Target, Virulence protein E from Bacteroidota: MQKPTPPVFSYFKKPVSNVKPSRQVSLIEVYHLIKGNDFASCTSTLRNISEPKDARKYKAQNFDYVTFSGSFSKRNDANLQRHSGLLTIDFDHIEDIPTLKQSLLDDHYFETELLFVSPSGDGLKWVIPIDLTQAKHQDYFKAVANYVSHTYQLEVDQSGKDISRACFLPHDTEIFINPKYI

Starting minibinder: MLEIMKRILKKQPDKLKEFKKKYKEFKEAKKKYRKLKSKKGVDKNSEEYIKAKHENGKKHFFLNLFSYKQLDKVPKDNPDLKKMLKILKNFQ

All structures and effects on binding here are computed rather than measured, and each outcome reflects how a structure prediction model judges the interface.

## Round 1: Leu65

What happens when binder leucine 65, in helix 3, changes to alanine?

Result: Predicted affinity decreases, and the starting design remains the baseline. Leu65 rests against target Ala135, Asp139, Tyr140 and Ala143, whereas the alanine variant cannot be placed reliably on the target. A lone methyl group is probably too short to cover this largely nonpolar patch.

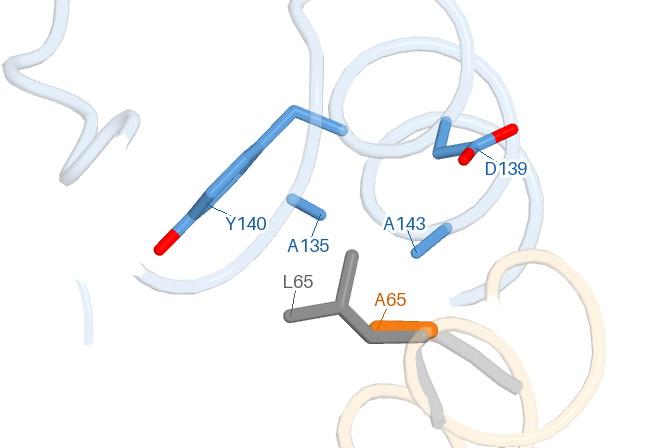
Leucine 65 (gray) to alanine (orange), with the variant laid onto the earlier pose and target Ala135, Asp139, Tyr140 and Ala143 in blue. In every panel, a dashed line is a polar contact in that particular model; the discussion ignores those that don't recur across predictions.

## Round 2: Met84

How does the binder respond to editing methionine 84 to leucine in helix 4?

Result: The edit is computed to be unfavorable and is dropped. Met84 has no consistent contact with the target, yet the binding arrangement becomes uncertain with leucine. Contacts do not explain this, though a branched side chain might disturb the binder's own packing.

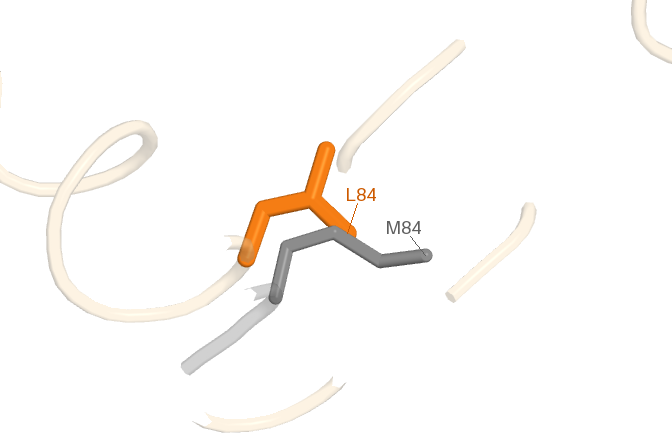
Methionine 84 to leucine, with no target residue near enough to draw.

## Round 3: Lys53

What does changing binder lysine 53 to tyrosine, in helix 3, do?

Result: Predicted affinity is about the same, so the baseline keeps lysine. Lys53 has no regular partner on the target, while the tyrosine lies against target His108. Binder Lys89 also gains a backbone hydrogen bond to target His150, but the added contacts bring no clear advantage.

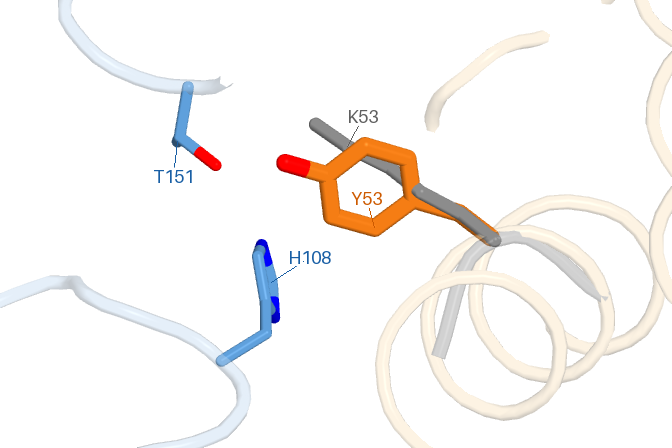
Lysine 53 to tyrosine near target His108 and Thr151, with the old binder laid onto the new pose.

## Round 4: Phe91

In the loop at the binder's tail, what follows from editing phenylalanine 91 to glutamate?

Result: The edit is computed to be roughly neutral and is not adopted. Phe91 makes a backbone hydrogen bond to target His150, whereas glutamate makes no lasting contact, and binder Gln92 stops leaning on that histidine. These tail contacts seem to contribute little in this design.

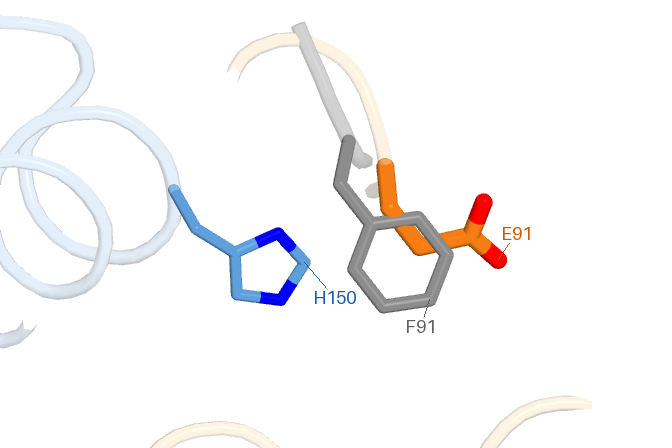
Phenylalanine 91 to glutamate beside target His150.

## Round 5: Phe62

How does the design fare when binder phenylalanine 62, in helix 3, changes to lysine?

Result: Predicted affinity increases greatly, and this variant becomes the baseline. Both side chains lie against target Tyr109. Elsewhere, binder Asn56 and Asn64 gain hydrogen bonds to target His150 and Asn146, respectively, and binder Lys69 settles against target Gln134. Lysine can lay its carbon chain along a ring while keeping its charge in water, which may let the whole helix sit more snugly.

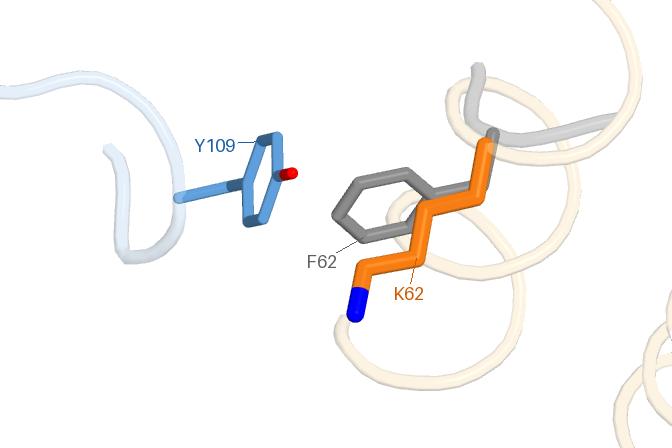
Phenylalanine 62 to lysine beside target Tyr109.

## Round 6: Lys53

With Lys62 in place, what is the effect of editing binder lysine 53 to leucine?

Result: Predicted affinity decreases, and lysine stays. Leucine reaches target Thr151, where lysine has no stable contact. Binder Asn56 adds packing against target His150, and binder Lys69 bonds to the backbone of target Thr133. However, binder His54 and Tyr68 lose their hydrogen bonds to target His108 and Asn146, and binder Leu65 parts from target Asp139. The losses apparently outweigh the gains.

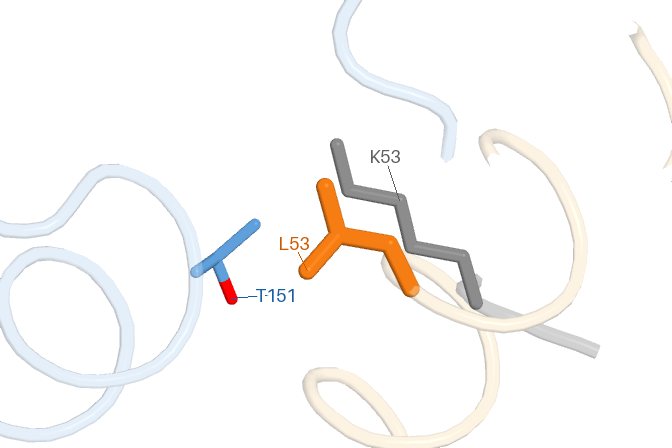
Lysine 53 to leucine next to target Thr151.

## Round 7: Leu65

What if binder leucine 65 changes to tryptophan?

Result: The edit is computed to be strongly unfavorable and is discarded. Leucine's fit against target Ala135, Asp139, Tyr140 and Ala143 gives way to a complex with no dependable arrangement. The double ring is probably too bulky. Together with the alanine result, this suggests a space suited to a medium-sized nonpolar side chain.

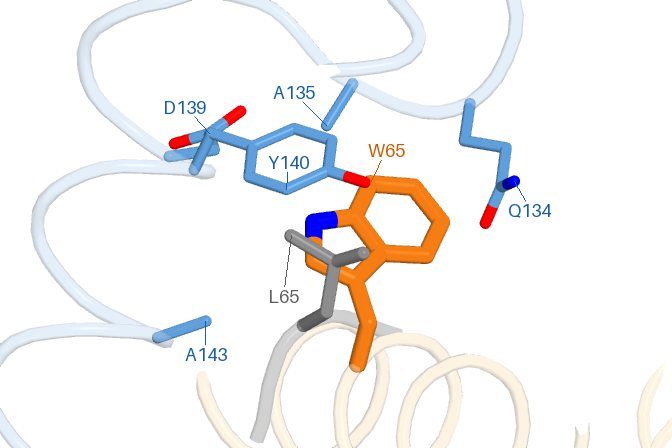
Leucine 65 to tryptophan among target Gln134, Ala135, Asp139, Tyr140 and Ala143.

## Round 8: Lys53

What comes of editing binder lysine 53 to glycine?

Result: Predicted affinity decreases, leaving the baseline as it is. Neither residue consistently touches the target, so the contacts offer no explanation. Glycine makes a backbone more flexible and may destabilize helix 3, which carries most of the interface.

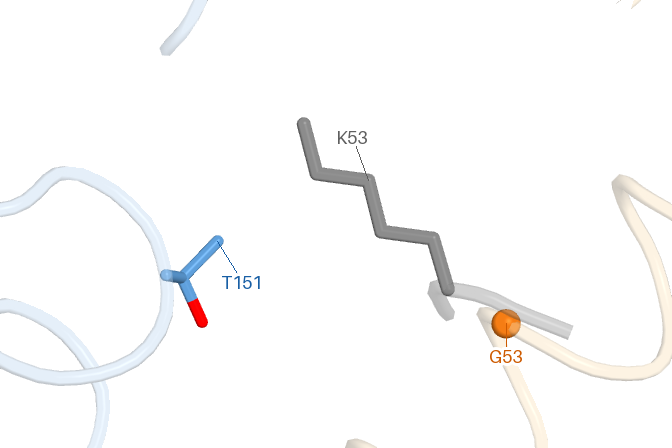
Lysine 53 to glycine near target Thr151.

## Round 9: Tyr33

In binder helix 2, what is the outcome of changing tyrosine 33 to phenylalanine?

Result: Predicted affinity is essentially unchanged, and the edit is not carried forward. Neither ring engages the target, although binder Phe26 gains a contact with target His150. The tyrosine's hydroxyl group appears to matter little to the interface.

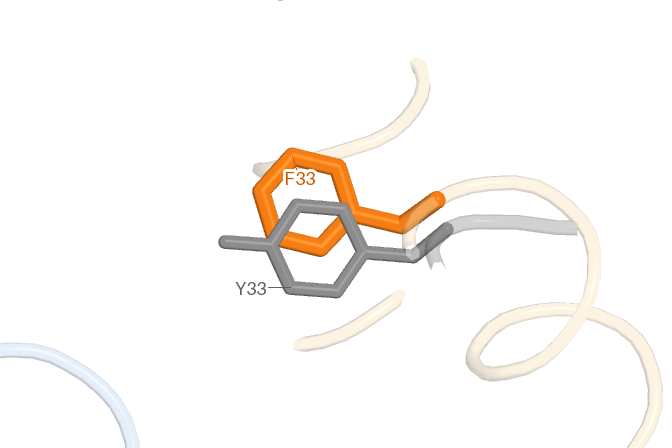
Tyrosine 33 to phenylalanine, with no target residue close enough to show.

## Round 10: His60

How does editing binder histidine 60 to glutamine, in helix 3, affect the design?

Result: It is computed to be unfavorable, so histidine remains. In the baseline, His60 presses against target Asn146 and His150. Glutamine keeps the His150 contact and adds a hydrogen bond to it, but leaves Asn146. Binder Asn64 also loses its hold on target Ala143 and Asn146, and binder Gln92 loses its backbone hydrogen bond to target His150. The flat ring may support this network in a way a flexible amide cannot.

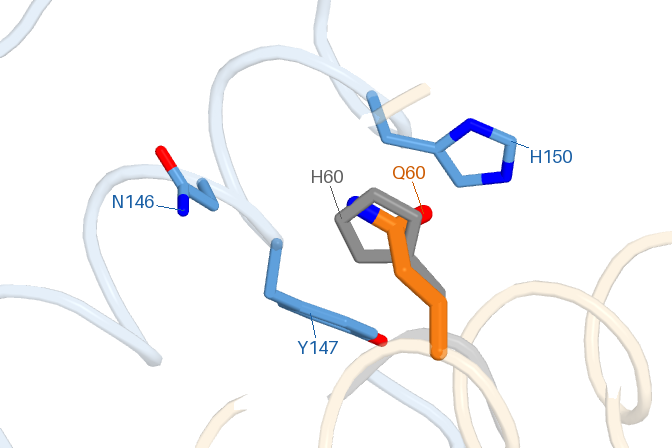
Histidine 60 to glutamine with target Asn146, Tyr147 and His150.

## Round 11: Tyr68

Farther along binder helix 3, what happens on changing tyrosine 68 to histidine?

Result: Predicted affinity decreases, and the edit is set aside. Tyr68 lies across target Asp139, Lys142 and Ala143 and hydrogen-bonds to Asn146. Histidine retains only Asp139 and Lys142. Binder Asn64 gains packing against target Asn146, but binder Lys69 loses its packing against target Gln134, and binder Gln92 its bond to target His150. The smaller ring probably lacks the reach to span this site.

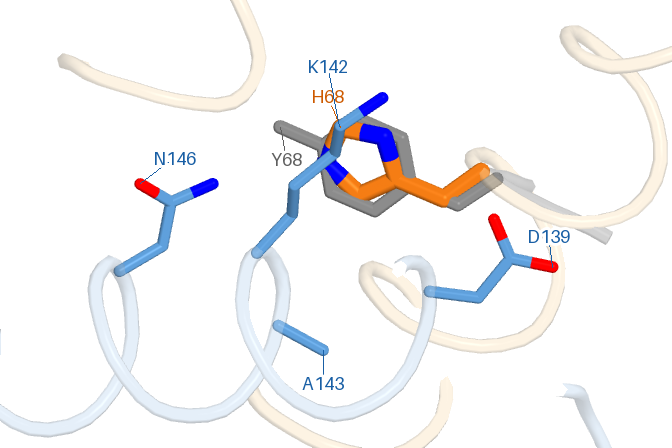
Tyrosine 68 to histidine with target Asp139, Lys142, Ala143 and Asn146.

## Round 12: Gln12

What does editing glutamine 12 to histidine, in a binder loop, do?

Result: The computed effect is about neutral, and the baseline stands. Neither residue has a steady partner on the target. The only contact change is that binder His54 now directs its hydrogen bond with target His108 to that residue's backbone.

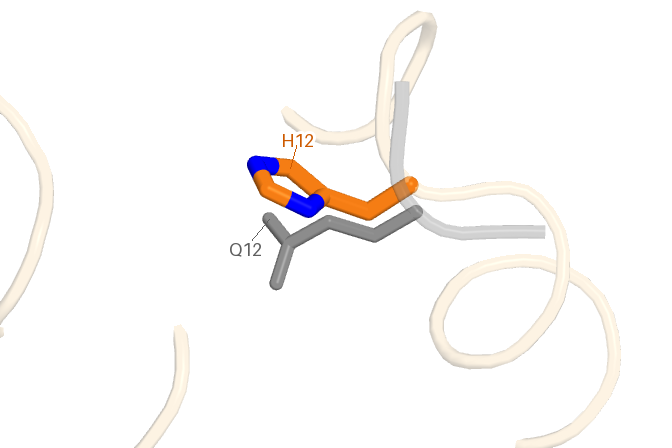
Glutamine 12 to histidine, with no target residue within drawing range.

## Round 13: His54

What follows when binder histidine 54, in helix 3, changes to phenylalanine?

Result: Predicted affinity increases, and Phe54 joins Lys62 in the baseline. His54 touches and hydrogen-bonds to target His108 alone. Phenylalanine gives up that bond but nestles among target Asp107, His108, Thr151 and Tyr152, while binder Lys53 comes to rest on Thr151. The larger side chain may fill this site more fully, making up for the lost bond.

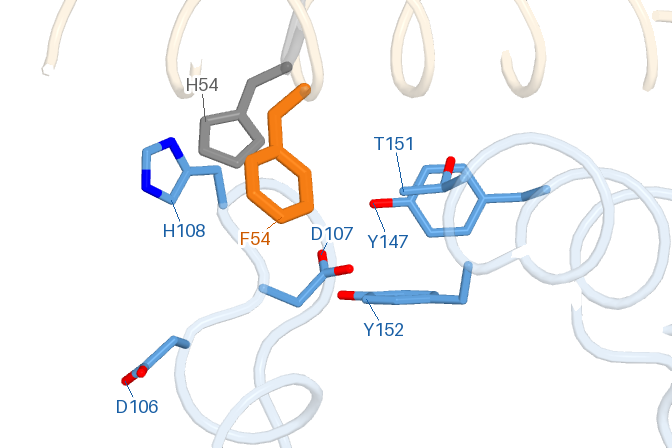
Histidine 54 to phenylalanine among target Asp106, Asp107, His108, Tyr147, Thr151 and Tyr152.

## Round 14: Lys53

With Phe54 as its neighbor, how does binder lysine 53 to leucine fare?

Result: The edit is again computed to be unfavorable and is dropped. Lys53 now lies against target Thr151, a contact leucine does not maintain, and binder Phe54 also loses touch with target Tyr152. A long side chain with a polar tip may suit this position, which would fit the neutral tyrosine as well as the declines with leucine and glycine.

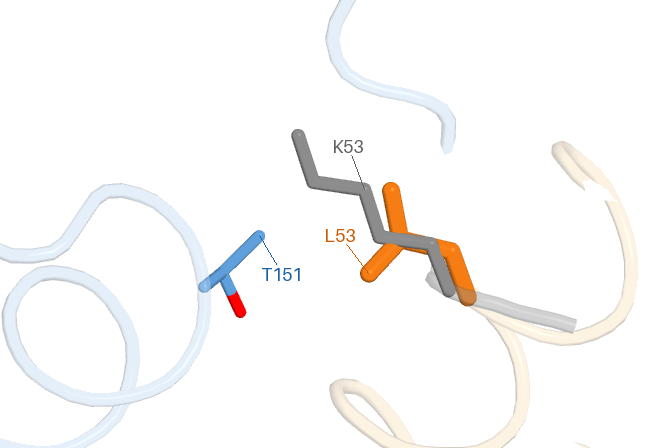
Lysine 53 to leucine alongside target Thr151.

## Round 15: Tyr68

What is the effect of changing binder tyrosine 68 to proline?

Result: Predicted affinity decreases sharply, and tyrosine is retained. Proline keeps none of the contacts with target Asp139, Lys142, Ala143 and Asn146, and the binder docks differently. Because proline lacks the backbone hydrogen that helical bonding needs, it probably distorts helix 3 besides removing the aromatic ring.

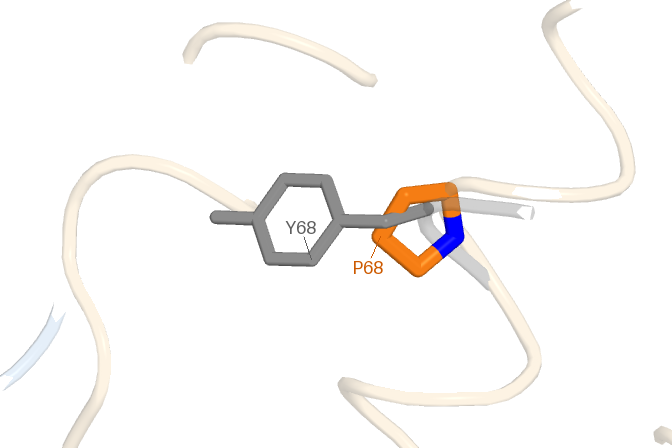
Tyrosine 68 to proline, with the old binder laid onto the new pose and no target residue near enough to draw.

## Round 16: Phe54

How does the design respond to editing binder phenylalanine 54 to arginine?

Result: Predicted affinity stays about level, so the baseline keeps Phe54. Arginine touches target His108 but gives up Asp107, Thr151 and Tyr152. Binder Lys53 shifts from target Thr151 to His108, and binder Lys62 leaves target Tyr109. The contacts do not explain why these losses cost so little. Attraction between arginine and the nearby target Asp106 and Asp107 may compensate.

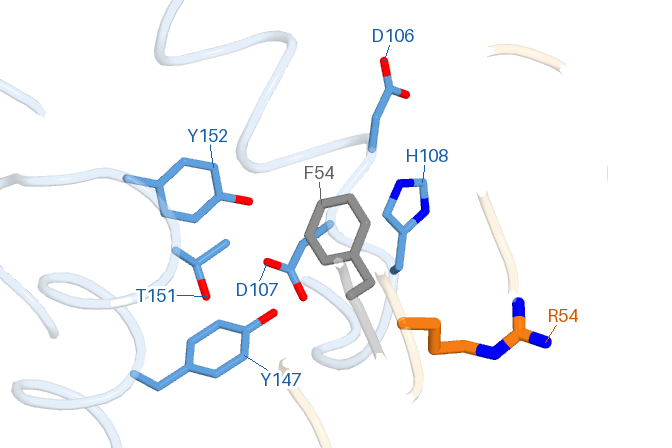
Phenylalanine 54 to arginine among target Asp106, Asp107, His108, Tyr147, Thr151 and Tyr152.

## What the predictions favor

The best design carries two edits, phenylalanine 62 to lysine and histidine 54 to phenylalanine. Its interface is modelled with confidence, and its predicted affinity is far above that of the starting binder.

Best design: MLEIMKRILKKQPDKLKEFKKKYKEFKEAKKKYRKLKSKKGVDKNSEEYIKAKFENGKKHFKLNLFSYKQLDKVPKDNPDLKKMLKILKNFQ

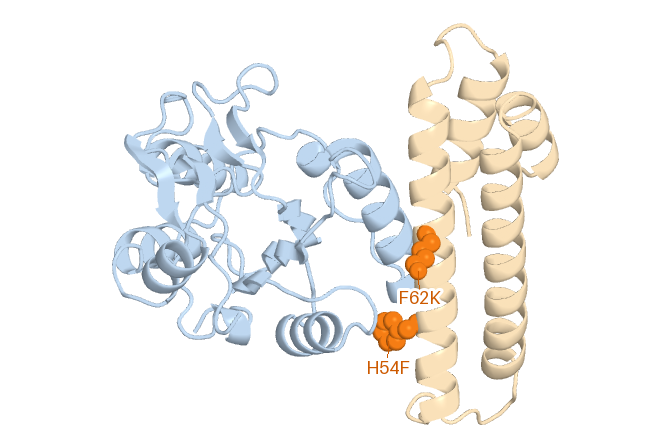
The whole final complex, with the target pale blue, the binder pale orange and the side chains that differ from the start as orange spheres.

The predictions favor a binder that lays helix 3 along the target with a nonpolar center. There, binder Phe61, never edited, touches target Tyr109, Phe110, Tyr140, Ala143, Val144 and Tyr147. Beside it, position 65 favors the intermediate size of leucine. Binder Tyr68 supplies a long ring with a hydroxyl for target Asn146, and binder His60 spans target Asn146 and His150. Polar contacts surround these, including an untested salt bridge from binder Asp72 to target Lys136.

Near target Tyr109, lysine is strongly preferred to phenylalanine at binder position 62. Near target His108, binder position 54 favors phenylalanine over histidine, with arginine doing about as well as phenylalanine. Position 53 appears to suit a long side chain with a polar end.

In the binder, the predictions argue against alanine or tryptophan at 65, histidine or proline at 68, glutamine at 60, and leucine or glycine at 53. They also favor methionine over leucine at 84, even though that residue makes no regular contact with the target.